# Designing a minibinder against a Profftella BolA family protein

A site that mixes oily side chains with charged ones poses a chemical problem: a binder must cover the hydrophobic surface while leaving each charge access to water or a partner. This BolA family protein from Profftella presents such a site along its N-terminal helix.

Target sequence: MLSYLILFIKKIMHIKSEFIKNHISSCINCLYINVQGKNKHFKLTIVSPIFLNKNYVERHKIIYSLLNEYIIENKIHALSIKTFTPEEFKN

Starting minibinder, 88 residues: SQRMANRKEILAKIQHTLRMVASLIASAKSGQEKADYQRIFRKLQKAENMFKDAIEKELGPDEEDKAKDYVIDVLLELISLIKKYRNQ

All structures here are computed rather than measured, as is every verdict on whether binding rises, falls or holds steady.

Initially, the binder's first and third helices cover the target's Met1, Leu2, Tyr4, Leu5, Phe8, Ile9 and Ile12. Binder Glu9 and Asp65 form salt bridges with target Lys11 and Lys40, respectively. Each step modifies the running best, beginning with this design.

Step 1. The thing to know about R3M+E64L is that it leaves the predicted interaction about the same. In the binder's first helix, Arg3 has no steady partner, and methionine only grazes target Asn74. In its third helix, Glu64 brushes target Glu73 and Asn74, and leucine brushes just Asn74. Both positions seem peripheral, and neither substitution is kept.

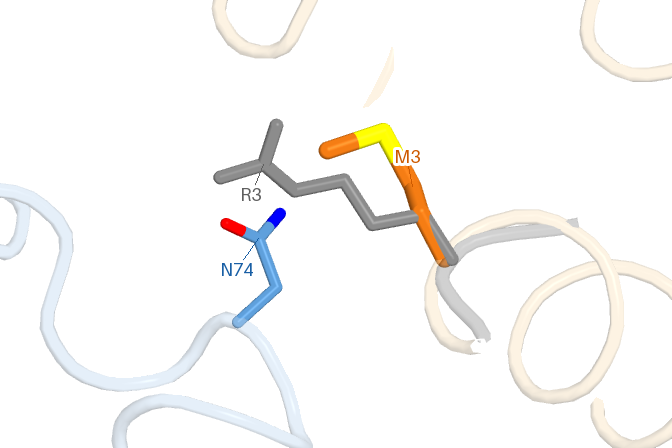
R3M near target Asn74, with the old binder laid onto the new pose; close-ups show old side chains in gray, new ones in orange and target residues in blue. In every panel, a dashed line is a polar contact in that particular model; the description keeps to bonds found in a majority of the models.

Step 2. The binder with R3M+I14T is expected to bind about as avidly as the running best. Binder position 3 stays disengaged. In the first helix, Ile14 rests against target Phe8, which the smaller, more polar threonine scarcely reaches. That loosening appears tolerable, but the starting design stays.

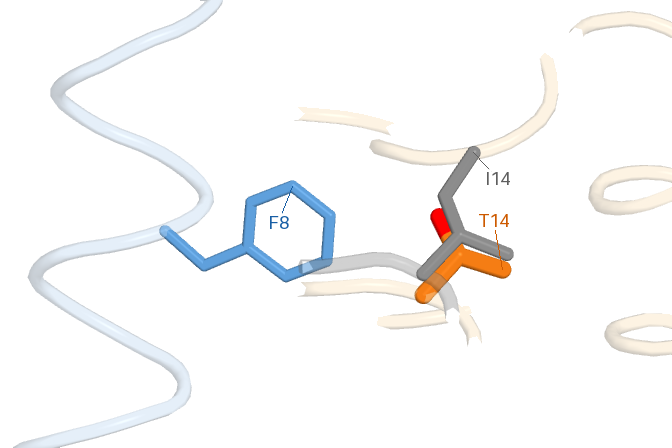
I14T beside target Phe8.

Step 3. The predicted affinity conferred by P61F+I82M roughly equals that of the running best. In the third helix, phenylalanine trades Pro61's backbone hydrogen bond to target Asn74 for packing against Asn74 and His77. Binder Met82 keeps target Met1, but it and neighboring Lys83 lose target Leu2. Gains may offset losses, and the pair is dropped.

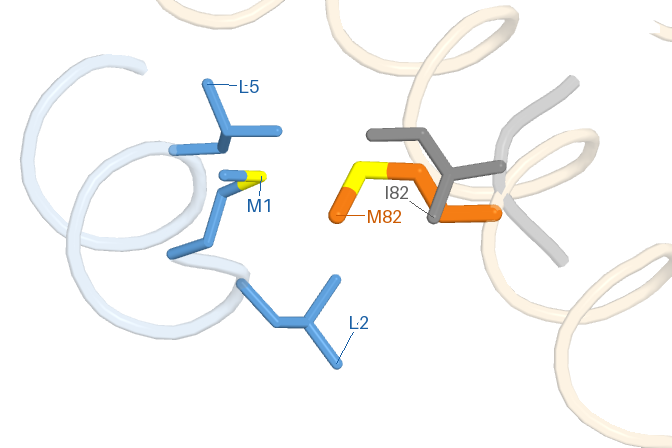
I82M with target Met1, Leu2 and Leu5.

Step 4. R3M+D65N leaves the modelled interaction essentially alone. Binder position 3 again finds no steady partner. Neutralizing binder Asp65 removes its salt bridge to target Lys40, but asparagine hydrogen-bonds to target Asn39 and leans on His14, while binder Ile72 gains target Ile9. These contacts may compensate. Nothing is carried forward.

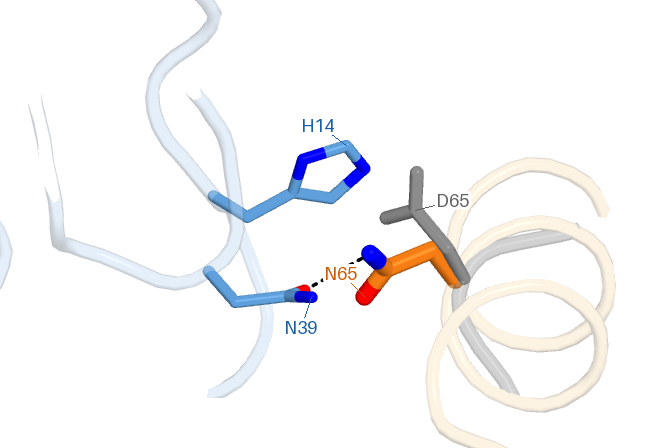
D65N with target His14 and Asn39, the old binder laid onto the new pose.

Step 5. The binder with Q2M+L24Y+P61L is predicted to bind about as avidly as the running best. In the first helix, Met2 and Tyr24 inherit contacts with target Ile72 and Met1. Binder Leu61 swaps the backbone hydrogen bond for packing against target Asn74 and His77, and binder Glu64 gains a hydrogen bond to that asparagine. The rearrangement brings no evident advantage and is set aside.

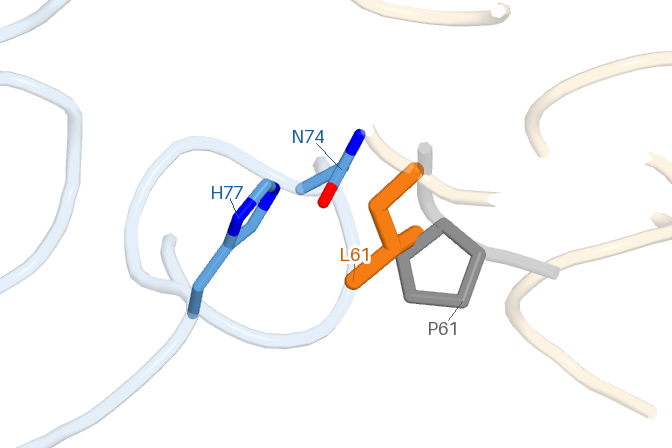
P61L with target Asn74 and His77.

Step 6. The computed affinity conferred by I10L+D69Y exceeds that of the running best. The pose shifts, and first-helix position 10 moves from target Phe8 and Ile12 to Ile15. Third-helix Asp69 merely skims target His14, whereas tyrosine lies against target Lys16, Lys40 and Lys75 and hydrogen-bonds to the Lys75 backbone. Binder Asn6 also reaches target Ile15, and binder Asp65 and Lys68 engage target Lys16, although binder Lys13 releases target Lys11. Either substitution could drive the gain, and both are kept.

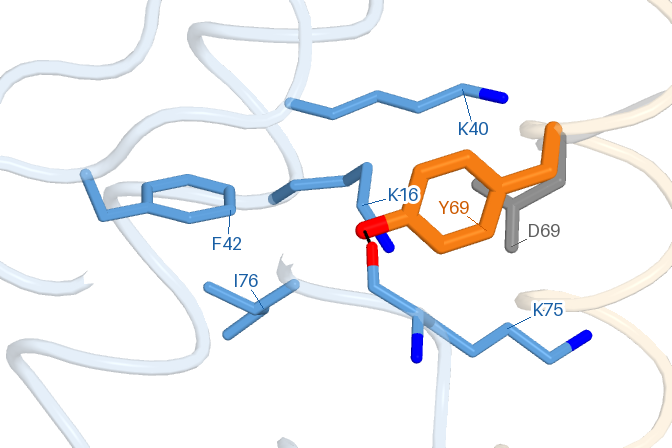
D69Y with target Lys16, Lys40 and Lys75, the old binder laid onto the new pose.

Step 7. The thing to know about I72D+L78I is that it greatly weakens the predicted interaction. In the third helix, Ile72 ordinarily covers target Ile12 and Met13, and Leu78 covers target Leu5. The variant cannot be placed reliably, so its contacts are unknown. Burying a carboxylate against hydrophobic side chains is a plausible cause, though L78I may contribute. Both are discarded.

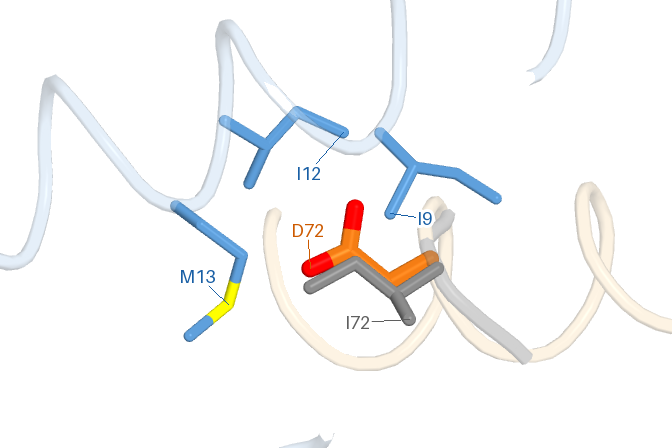
I72D with target Ile9, Ile12 and Met13, the variant laid onto the earlier design's pose.

Step 8. The binder with T17I+K57N+K83R is expected to bind far less avidly than the running best. Beforehand, first-helix Thr17 lightly touches target Tyr4, Leu5 and Phe8, second-helix Lys57 has no steady target partner, and third-helix Lys83 meets target Leu2. Afterward, no trustworthy pose emerges. Isoleucine might crowd the interface, but the contacts do not identify a cause. None is kept.

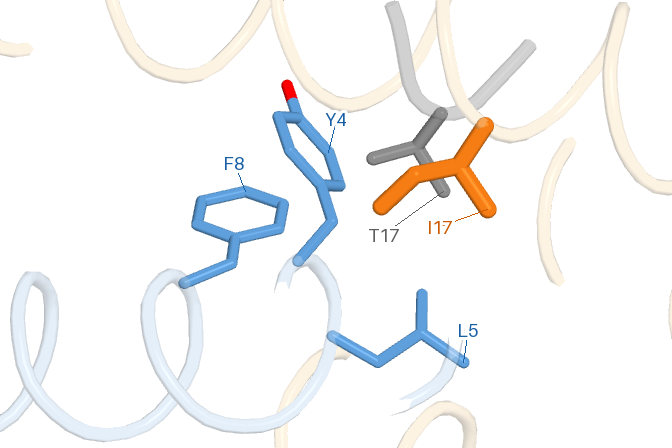
T17I with target Tyr4, Leu5 and Phe8.

Step 9. The predicted affinity conferred by L10F+L78I trails that of the running best by a wide margin. Binder Phe10 lies against target Phe8 and Ile12 instead of Ile15. Binder Asn6 loses Ile15 too, and binder Lys68 loses target Ile12 and Lys16. Binder Ile78 retains target Leu5, yet its beta-branched side chain suits helices less well and also features in step 7. Either substitution could be responsible, and both are dropped.

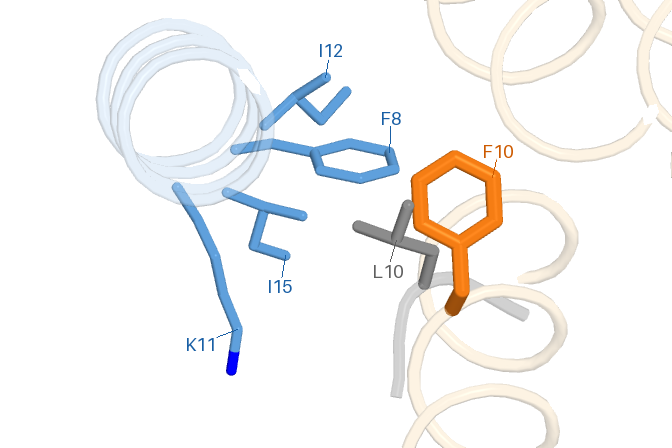
L10F with target Phe8, Lys11, Ile12 and Ile15.

Step 10. H16R+Y69D weakens the modelled interaction. First-helix Arg16 preserves histidine's contact with target Tyr4. Binder Asp69 gives up tyrosine's lysine contacts for a hydrogen bond to target His14. The pose shifts: binder Asn6 and Leu10 leave target Ile15, the leucine settling on target Lys11 and Ile12, and binder Met20 loses target Leu5. Leucine alone apparently cannot guarantee the Ile15 contact. The running best stands.

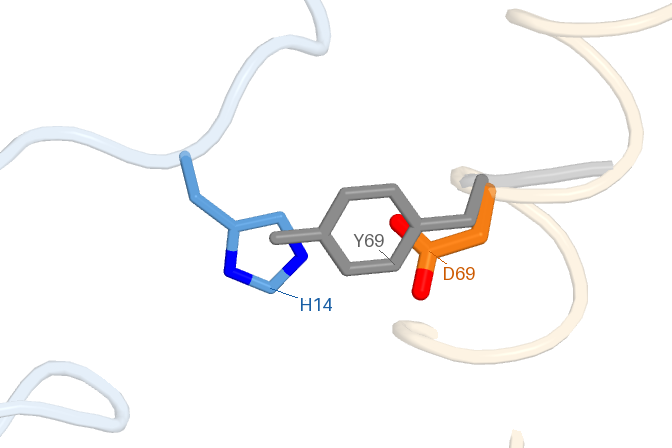
Y69D with target His14, the old binder laid onto the new pose.

Step 11. The binder with L10K+I14V+L76I is predicted to bind less avidly than the running best. Binder Lys10 leaves target Ile15 for Ile12 and a salt bridge with Glu73. Binder Val14 keeps target Phe8, while third-helix Ile76 nearly loses target Ile9. Binder Asp65 and Lys68 both release target Lys16. The new charge pair seemingly cannot repay these losses, and the set is dropped.

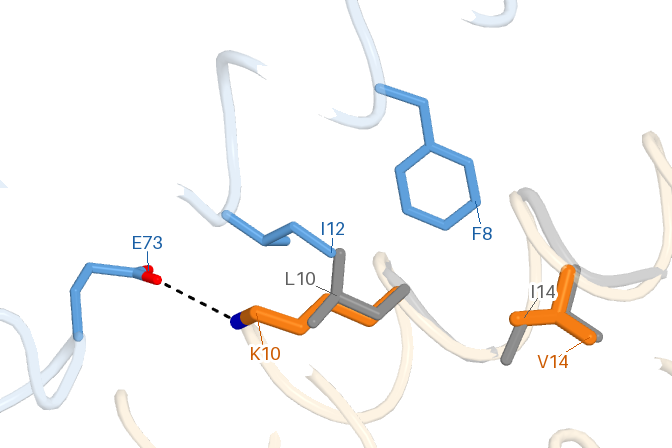
L10K+I14V with target Phe8, Ile12 and Glu73, the old binder laid onto the new pose.

Step 12. The computed affinity conferred by R3I+D62E+Y69S exceeds that of the running best. Binder Ile3 loses arginine's faint contact with target Phe19. Binder position 62 goes from grazing target Tyr70 to resting against target Glu69, near the like-charged Glu73. Binder Ser69 replaces tyrosine's broad packing with a hydrogen bond to target Lys16. That bond may help, but the contacts do not clearly explain the gain. All three are kept.

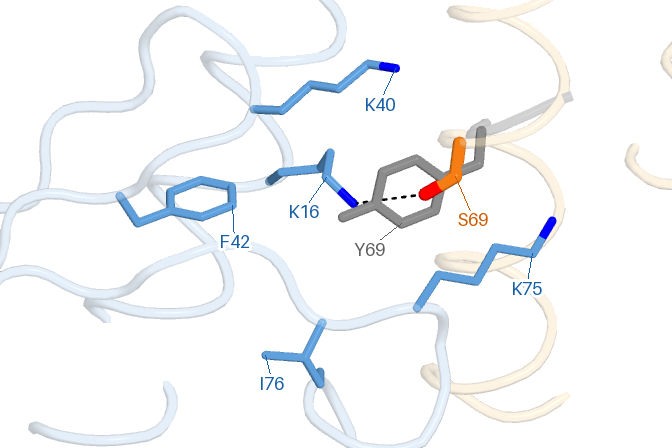
Y69S with target Lys16, Lys40 and Lys75.

Step 13. The thing to know about L10I+S69D is that it weakens the predicted interaction. Binder Ile10 returns from target Ile15 to Phe8 and Ile12, and binder Asp69 abandons target Lys16, only brushing His14. Contacts with target Lys11 grow, but binder Pro61 loses target Phe19 and binder Lys68 loses target Lys16. These reversions seem to undo the arrangement from step 6, and neither is kept.

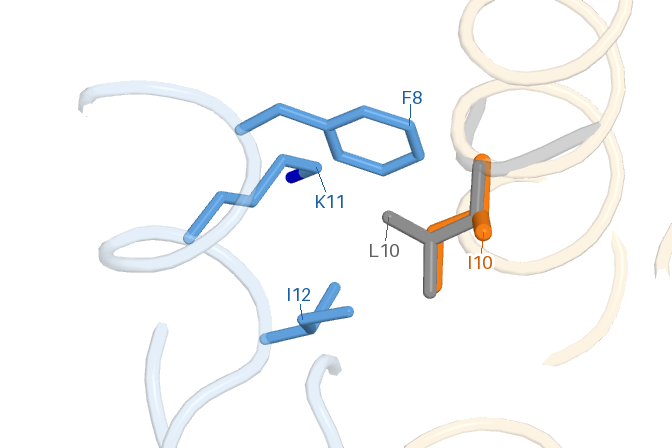
L10I with target Phe8, Lys11 and Ile12, the old binder laid onto the new pose.

Step 14. The binder with D65E+S69D is expected to bind more avidly than the running best. Binder Glu65, a methylene longer than aspartate, keeps the salt bridge to target Lys16 and also reaches target Phe19 and Tyr70. Binder Asp69 replaces serine's hydrogen bond to that lysine with a salt bridge. The same aspartate faces target His14 in steps 10 and 13, so its value probably depends on its neighbors. Both substitutions are kept.

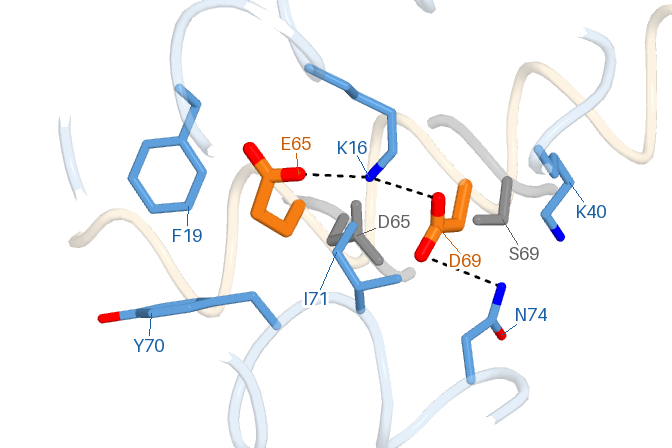
D65E+S69D with target Lys16, Phe19, Lys40 and Tyr70.

Step 15. The predicted affinity conferred by E65M+D69Q trails that of the running best. Binder Met65 lies against target Lys16, Phe19 and Lys75, while binder Gln69 hydrogen-bonds to target Lys16 and Asn39 and touches Lys40. However, the salt bridges to Lys16 vanish, and binder positions 61 and 65 lose target Tyr70. Neutral side chains appear to be poorer partners here, and the pair is discarded.

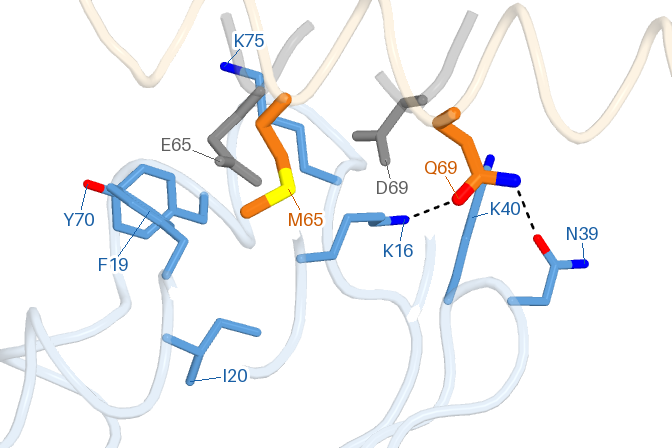
E65M+D69Q with target Lys16, Phe19, Asn39, Lys40, Tyr70 and Lys75.

Step 16. E9D+L75W sharply weakens the modelled interaction. In the running best, first-helix Glu9 pairs with target Lys11, and third-helix Leu75 nestles against target Phe8 and Ile9. The variant has no dependable placement. Tryptophan may overfill the hydrophobic center, and aspartate may fall short of the lysine, but their effects cannot be separated. Neither is kept.

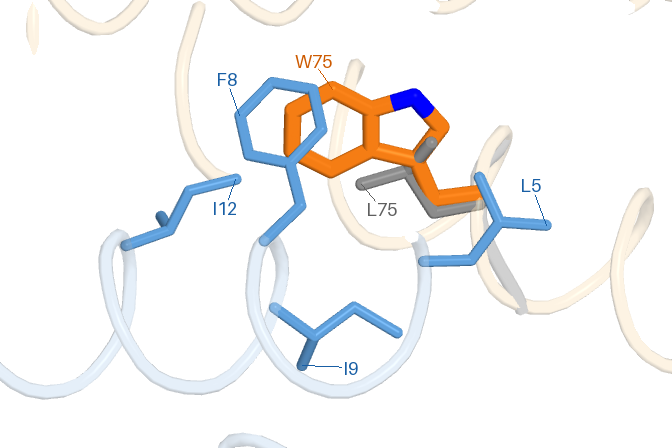
L75W with target Leu5, Phe8, Ile9 and Ile12, the variant laid onto the earlier design's pose.

The overall best is the design from step 14, predicted to bind far better than the start. Its net substitutions are R3I+I10L+D62E+D65E, with position 69 back at aspartate.

Final sequence: SQIMANRKELLAKIQHTLRMVASLIASAKSGQEKADYQRIFRKLQKAENMFKDAIEKELGPEEEEKAKDYVIDVLLELISLIKKYRNQ

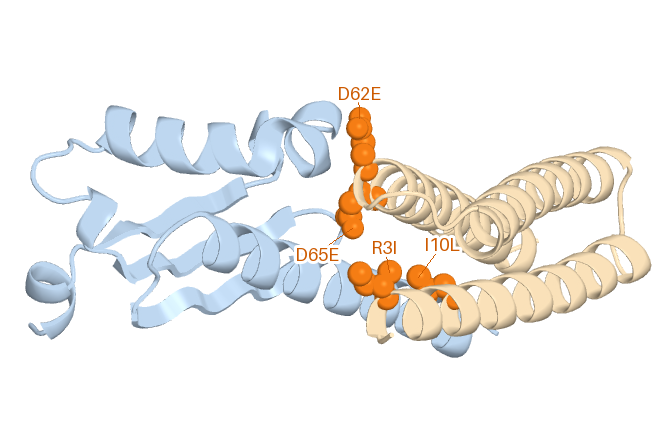
The final complex, with the target pale blue, the binder pale orange and side chains that differ from the start as orange spheres.

The predictions favor a binder that covers the target's N-terminal helix with moderately sized hydrophobic side chains. Binder Ile14, Val71, Ile72, Leu75 and Leu76 surround target Phe8, Ile9 and Ile12, while binder Met20, Leu24, Leu78, Ile79 and Ile82 cover the helix's beginning. At binder position 10, leucine is the only residue tried that settles against target Ile15.

Around this core, they favor acidic partners for the target's lysines: binder Glu9 for Lys11, binder Asp73 for Lys40, and binder Glu65 and Asp69 for Lys16, with Glu65 long enough to reach target Phe19 and Tyr70. They disfavor designs that put charge at binder position 72, bulk at 75, isoleucine at 17 or 78, or neutral residues at both 65 and 69. Because the substitutions come in groups, each of these preferences remains an inference.